A tryptophan on a helix near the end of the chain is the most distinctive residue of this site, offering a broad aromatic face to a binder. The target is an alpha/beta hydrolase from the Terrabacteria group, possibly a single domain, and the binder is a 91-residue minibinder. All structures and binding outcomes here are computed predictions, with no assay behind them.

Target: MIAHSLGGVACVDLLVRERLARVDQLITVGSQAPYFYEIGALVSLEHPQALPAGFPARWLNVYDDRDLLSYRASEVFPGRADDHRVDNRQPFPWAHTTYWSNPDVWSAVDAWLS

Starting binder: HPGDDPKILVVAPHGAIYVTPEDLGGKSYKDLSDLEKRVVMLQLRIAALELELRALEREDSEESREEAEEIRDMIRDLKIERDETRAEAAQ

In silico complex, binder last:
Amino acid sequence: MIAHSLGGVACVDLLVRERLARVDQLITVGSQAPYFYEIGALVSLEHPQALPAGFPARWLNVYDDRDLLSYRASEVFPGRADDHRVDNRQPFPWAHTTYWSNPDVWSAVDAWLS
Amino acid sequence: HPGDDPKILVVAPHGAIYVTPEDLGGKSYKDLSDLEKRVVMLQLRIAALELELRALEREDSEESREEAEEIRDMIRDLKIERDETRAEAAQ
Repeated sequence: MIAHSLGGVACVDLLVRERLARVDQLITVGSQAPYFYEIGALVSLEHPQALPAGFPARWLNVYDDRDLLSYRASEVFPGRADDHRVDNRQPFPWAHTTYWSNPDVWSAVDAWLS
Repeated sequence: HPGDDPKILVVAPHGAIYVTPEDLGGKSYKDLSDLEKRVVMLQLRIAALELELRALEREDSEESREEAEEIRDMIRDLKIERDETRAEAAQ
């Protein structure tokens, strides 16, 4: 599963609620899910509850430092997520909307799936 | 669950697309050749851009129409590259 922005929030929320045996990998790109969890806005998982055991075993979180709508996940969910920084070479707001055009994003996805 | 092809779900704030990578053919991604992996990445990129295009088409502004046209051009070029790469992988 690969999800952008608020799609990442929706996917985390779904995967907390549902035991989707076929989803063993989650990829979020420019996502707010870690922030929503920390401020108590993630409906399915109240801070400081841990991610359930049925949540995907592998989570790659891709973010850009200039994307103000992207958040790091690995410290929020220790041992459950890995952060990967990319440079979309754009200021905000385009740093948030150009991930799919960044070849470094696709190189990271390829390496992660390999 | 016999007979199911692997599917990849691409999700955006306002929609989702399933991608059925033809080149996985019962293989794990790690077992694909470099060309086959390239085809899968192109398929995922096309799906992600198609979701972006759907969003822009709903907005119906001058800026969104210009951006939508750029994305349509990108999708067209990526589909050509995918088909060429797929043909090369089959040799």

At the start, the binder's first strand pairs with the target's backbone at Ile2 and His4. Its first helix lies against the target's Trp100, Val109, Asp110 and that prominent tryptophan, Trp106.

## Variant 1

The binder takes isoleucine in place of both Val10 and Leu44, and predicted affinity holds steady. Position 10, on the first strand, still only grazes the target's Ile2, while position 44, on the first helix, still rests on Trp106. Such similar hydrophobic side chains seem interchangeable here. The starting design remains the running best.

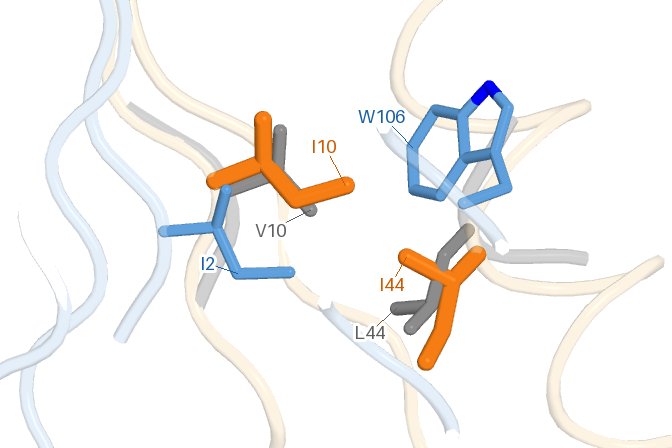
Isoleucine in place of Val10 and Leu44, with the target's Ile2 and Trp106; in close-ups, old side chains are gray, new ones orange and target residues blue. Each close-up shows one of several predicted models, with close polar atoms joined by dashes; some don't hold up in repeat predictions, and the text doesn't count them.

## Variant 2

With methionine in place of Tyr29, arginine in place of Met41 and aspartate in place of Leu44, predicted affinity falls sharply. No reliable pose emerges. The loop residue Tyr29 had hydrogen-bonded to the target's Asp110 and lain against Leu113 and Ser114, while Met41 covered Val109 and Asp110. Losing the hydroxyl and bringing charges to a largely hydrophobic patch could both hurt.

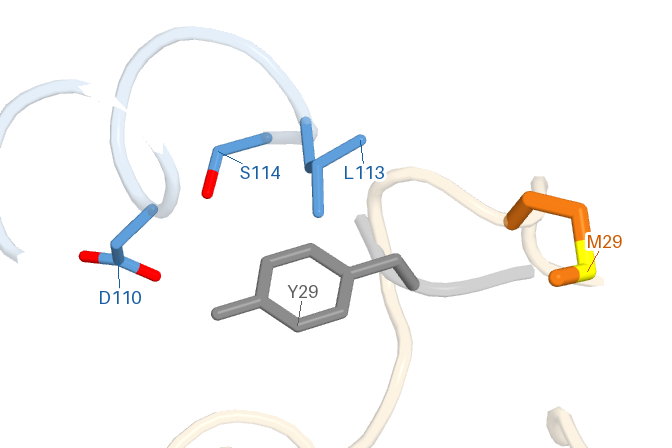
Methionine in place of Tyr29, laid onto the earlier pose, with the target's Asp110, Leu113 and Ser114.

## Variant 3

Asparagine in place of Asp4, with glycine in place of both Ala12 and Asp60, leaves predicted affinity about level. Asp4's salt bridge to the target's Arg22 disappears, so it looks dispensable. Position 12 still brushes the target's His4 and Gly7, and position 60 stays clear. Nothing is carried forward.

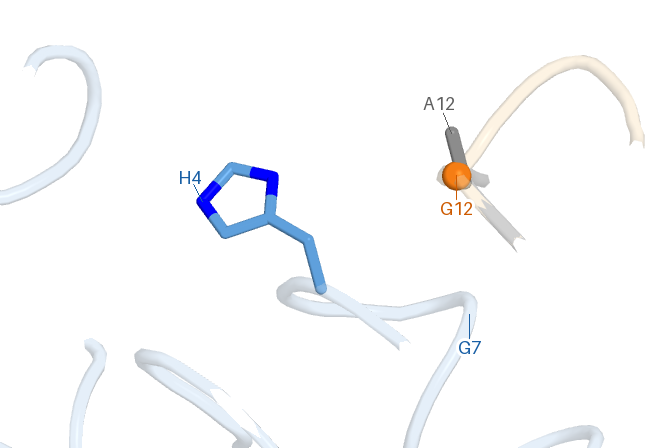
Glycine in place of Ala12, with the target's His4 and Gly7.

## Variant 4

Glycine in place of Ala12 comes with proline in place of Ala16, and predicted affinity rises. Pro16, on the second strand, meets the target's Cys11, where alanine had no steady contact. The pose shifts: the first strand gives up the target's Ile2, and the binder's Lys7 makes backbone hydrogen bonds to Arg22 and Asp24. Since variant 3 gained nothing with Gly12, the rigid proline may drive this, though it is never tested alone. This becomes the running best.

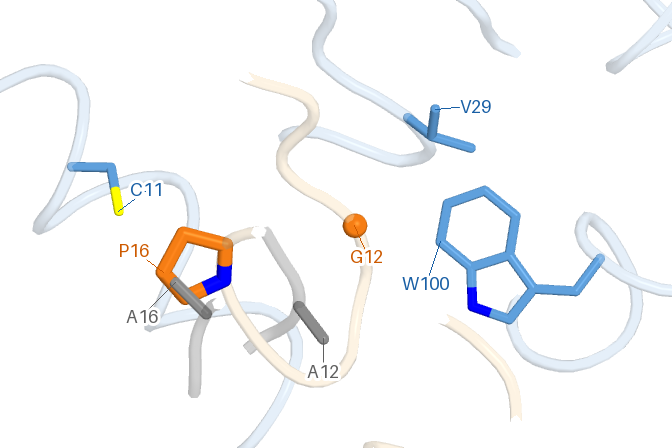
Glycine in place of Ala12 and proline in place of Ala16, the old binder laid onto the new pose, with the target's Cys11, Val29 and Trp100.

## Variant 5

A variant with isoleucine in place of Val10, phenylalanine in place of His14 and arginine in place of Glu22 outperforms the running best in silico. His14, in a loop, had hydrogen-bonded to the target's His4. Phe14 instead settles against Thr97 and Trp100, a plausible home for an aromatic ring, and the binder's Arg58 picks up His4. Position 10 stays on the target's Ile27, and position 22 makes no steady contact. No edit is isolated, and all three join the running best.

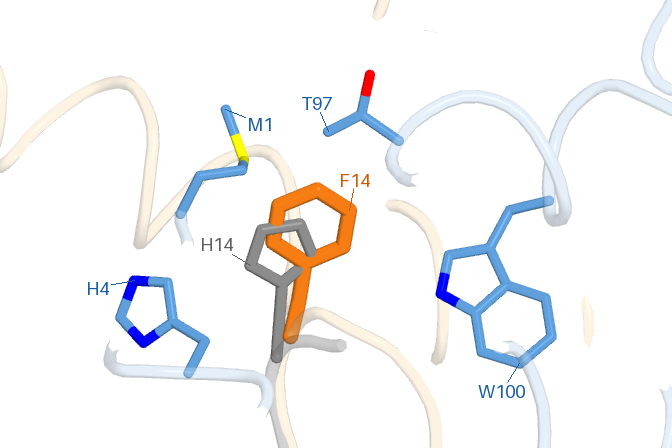
Phenylalanine in place of His14, with the target's Met1, His4, Thr97 and Trp100.

## Variant 6

Leucine in place of Tyr29 and histidine in place of Met41 send predicted affinity far down. The binder finds no dependable pose. Leucine cannot supply tyrosine's hydrogen bond to the target's Asp110, and histidine is a stiffer, more polar cover for Val109 than methionine. Either could be responsible.

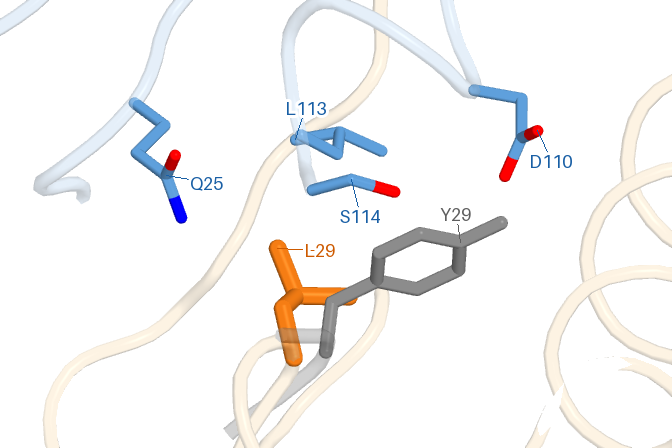
Leucine in place of Tyr29, laid onto the earlier pose, with the target's Gln25, Asp110, Leu113 and Ser114.

## Variant 7

Given leucine in place of Ile10, methionine in place of Pro16 and alanine in place of Leu44, the binder underperforms badly in silico. Ala44 still touches the target's Trp106, but Met16 loses proline's light contact with Cys11. The first strand returns to the target's Ile2, dropping its backbone bonds to Asp24 and Gln25. That fits a role for Pro16 in setting the pose, without proving it.

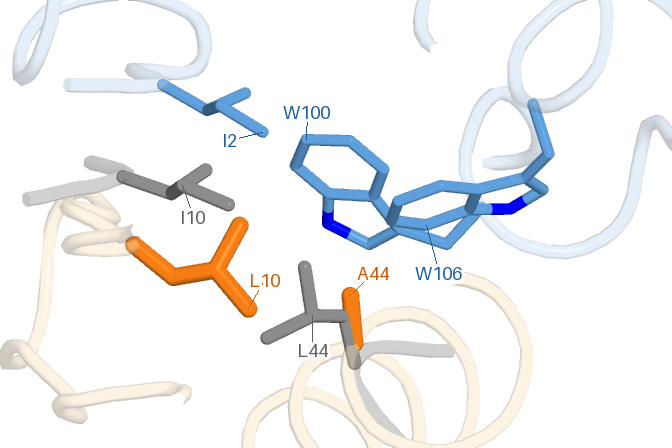
Leucine in place of Ile10 and alanine in place of Leu44, the old binder laid onto the new pose, with the target's Ile2, Trp100 and Trp106.

## Variant 8

Under tyrosine in place of Leu9 and valine in place of Pro13, predicted affinity falls steeply. Leu9 had paired with the target's Gln25 and Ile27 and leaned on Leu26; the bulkier Tyr9 moves to Met1 and Ile2. Pro13 had nestled among the target's His96, Tyr99 and Trp100, with a backbone bond to Ser5, and valine keeps none of this. Proline's ring probably suits that aromatic cluster.

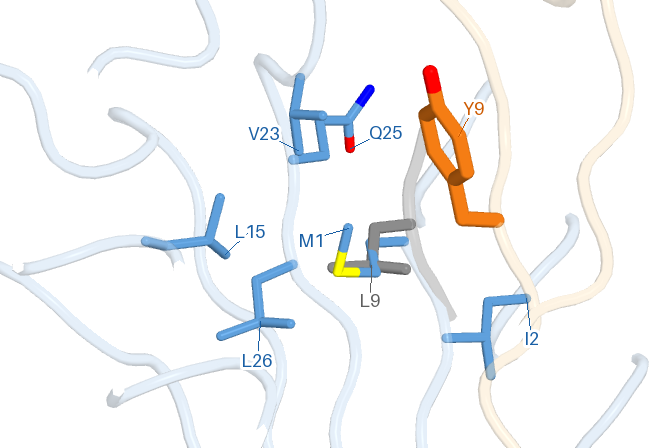
Tyrosine in place of Leu9, with the target's Met1, Ile2, Gln25 and Leu26.

## Variant 9

The edits are glutamate in place of Asp4, asparagine in place of Gly12 and methionine in place of Ala55, and predicted affinity falls. Position 4 stays off the target, Asn12 gains a hydrogen bond to Trp100, and Met55 touches His4 as alanine did. However, the binder's Arg58 loses its bond to His4, perhaps crowded by the larger side chains.

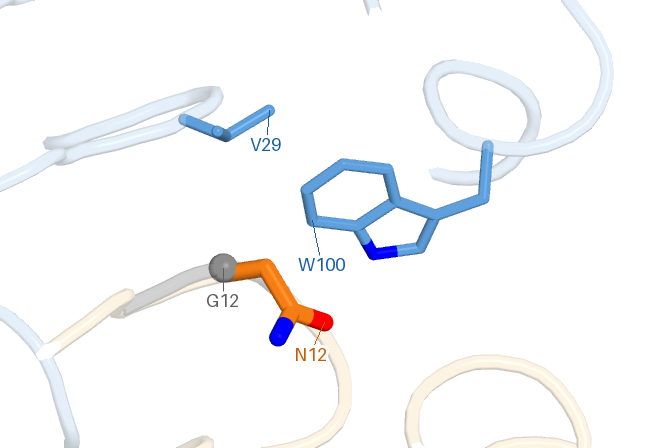
Asparagine in place of Gly12, with the target's Val29 and Trp100.

## Variant 10

This variant carries asparagine in place of Asp4, tyrosine in place of Arg45 and aspartate in place of Glu52, and it underperforms by a wide margin in silico. Tyr45 extends arginine's contact with the target's Trp106 to Trp100 and Ser101, while position 52 still only skims Trp100. Meanwhile the binder's Phe14 leaves Trp100 and its Arg58 releases His4, losses that may outweigh the added packing.

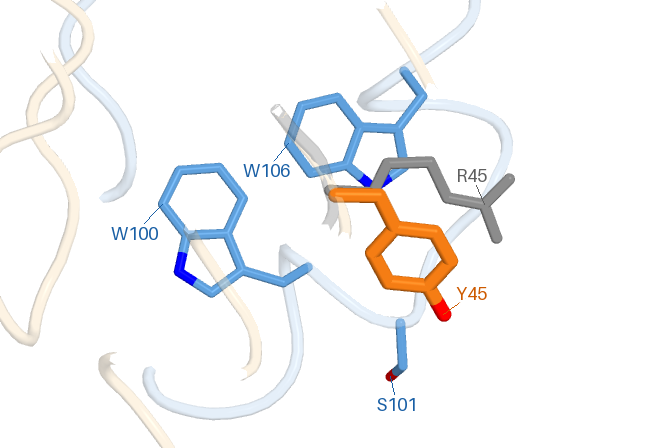
Tyrosine in place of Arg45, with the target's Trp100, Ser101 and Trp106.

## Variant 11

Tyrosine in place of Ile10 and serine in place of Lys37 bring a large fall in predicted affinity. The pose becomes uncertain. Tyrosine may be too bulky for isoleucine's spot on the target's Ile27, and serine is probably too short for lysine's hydrogen bond from the first helix to Ser114.

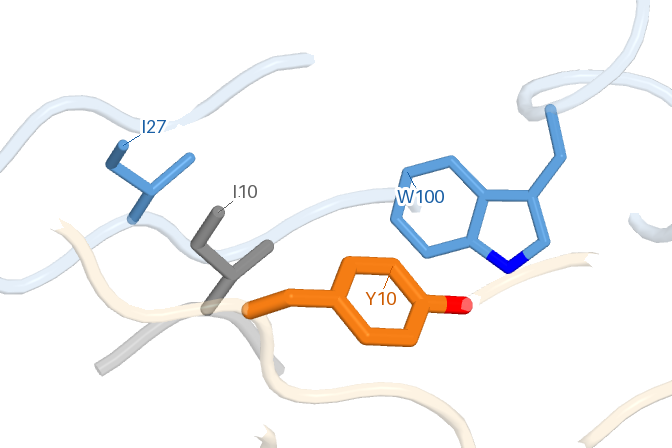
Tyrosine in place of Ile10, laid onto the earlier pose, with the target's Ile27 and Trp100.

## Variant 12

With methionine in place of Ile10, asparagine in place of Phe14 and threonine in place of Lys37, the binder heavily underperforms in silico. Again no pose is trustworthy. The edits remove a branched side chain from the target's Ile27, a ring from Trp100 and a long hydrogen-bond donor from Ser114, and their effects cannot be separated.

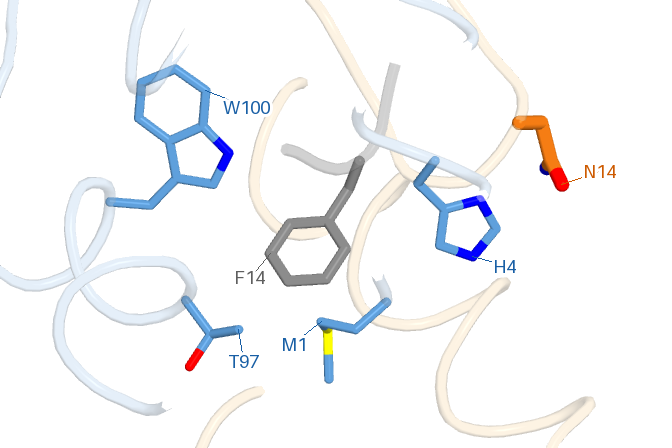
Asparagine in place of Phe14, laid onto the earlier pose, with the target's Met1, His4, Thr97 and Trp100.

## Variant 13

Asparagine in place of Tyr29 and leucine in place of Glu59 cut predicted affinity sharply. No convincing pose remains. Glu59 had only grazed the target's Met1, so suspicion falls on the lost tyrosine: asparagine can hydrogen-bond, but lacks the reach and the ring to span Asp110, Leu113 and Ser114.

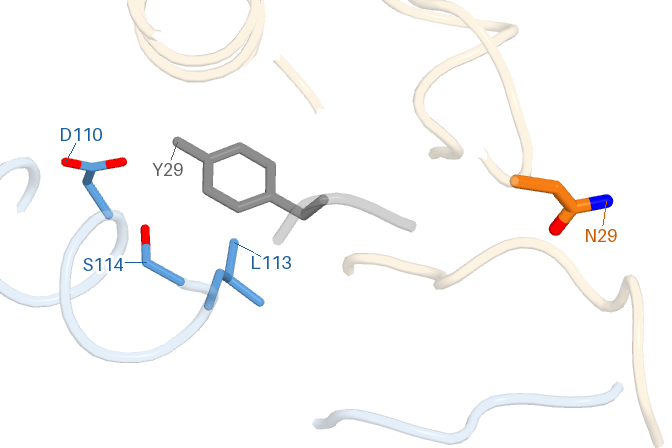
Asparagine in place of Tyr29, laid onto the earlier pose, with the target's Asp110, Leu113 and Ser114.

## Variant 14

For threonine in place of Lys7, leucine in place of Ile8 and aspartate in place of Glu52, predicted affinity falls a long way. Thr7 keeps the backbone bond to the target's Asp24 but loses the one to Gln25. Leu8 adds Ile27 to its contacts with Gln25 and Leu113. As in variant 10, the binder's Phe14 and Arg58 lose Trp100 and His4, hinting that the shared, shorter Asp52 unsettles its neighbours.

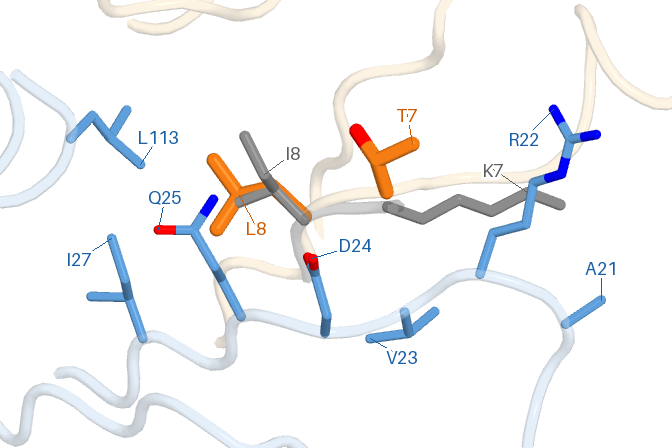
Threonine in place of Lys7 and leucine in place of Ile8, with the target's Asp24, Gln25, Ile27 and Leu113.

## Variant 15

Histidine in place of Ile8, together with phenylalanine in place of Leu44, underperforms severely in silico. His8 lets go of the target's Gln25 and Leu113, while Phe44 touches Ile2 as well as Trp106. The pose shifts, breaking the first strand's backbone bonds to Asp24 and Gln25. A polar ring may be a poor partner for the target's Leu113.

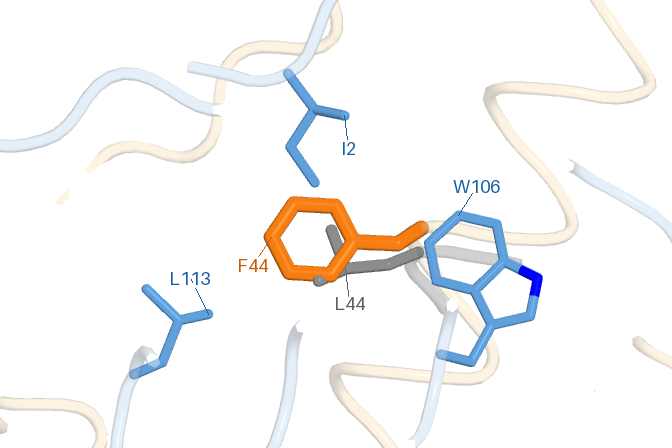
Phenylalanine in place of Leu44, with the target's Ile2, Trp106 and Leu113.

## Variant 16

With glycine in place of Pro13 and tyrosine in place of Arg58, predicted affinity falls markedly. Gly13 gives up proline's snug contact with the target's His96, Tyr99 and Trp100, and Tyr58 makes no bond to His4. The pose shifts, and the pairing with Asp24 and Gln25 is lost. A looser loop is one plausible cause.

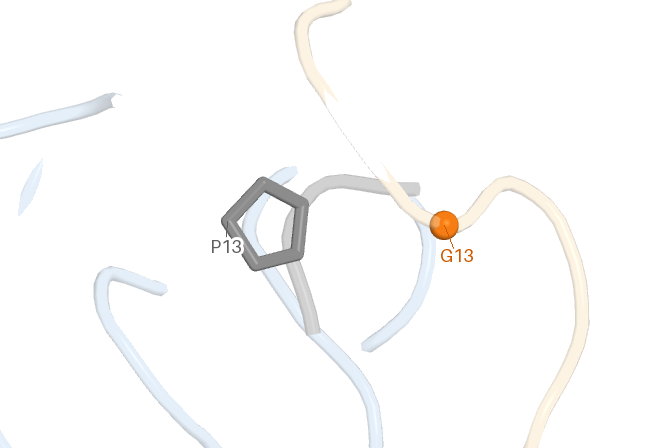
Glycine in place of Pro13, with the old binder laid onto the new pose.

## What the target wants

The overall best is variant 5, which far outperforms the starting design in silico and has a confidently predicted interface. It carries Ile10, Gly12, Phe14, Pro16 and Arg22.

Final binder: HPGDDPKILIVGPFGPIYVTPRDLGGKSYKDLSDLEKRVVMLQLRIAALELELRALEREDSEESREEAEEIRDMIRDLKIERDETRAEAAQ

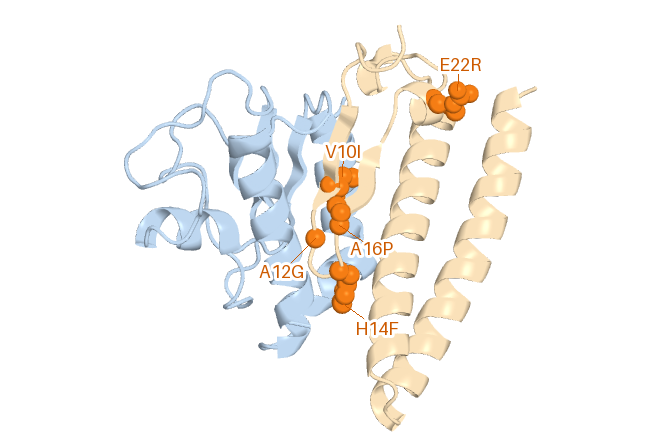
The final complex, with the target pale blue, the binder pale orange and side chains that differ from the start as orange spheres.

Because every variant combines edits, preferences at single positions are inferences. The predictions favor a binder strand, residues 7 to 11, paired with the target from Asp24 to Val29 and bearing aliphatic side chains at 8 to 11. Beyond it, they favor the binder's Gly12 and Pro16, with Pro13 and Phe14 against the target's aromatic cluster around Trp100.

Along the target's helices, they favor Tyr29 on Asp110, a long Lys37 reaching Ser114, Met41 over Val109, a medium aliphatic residue at 44 and Arg45 on Trp106, and Arg58 bonded to His4. They disfavor replacing Tyr29 or Pro13, shortening Lys37 or Glu52, adding rings at binder positions 8 to 10, and putting polar or charged side chains at 41 and 44. New contacts do not appear to make up for disturbing the strand pairing or the hold on the target's Trp100 and His4.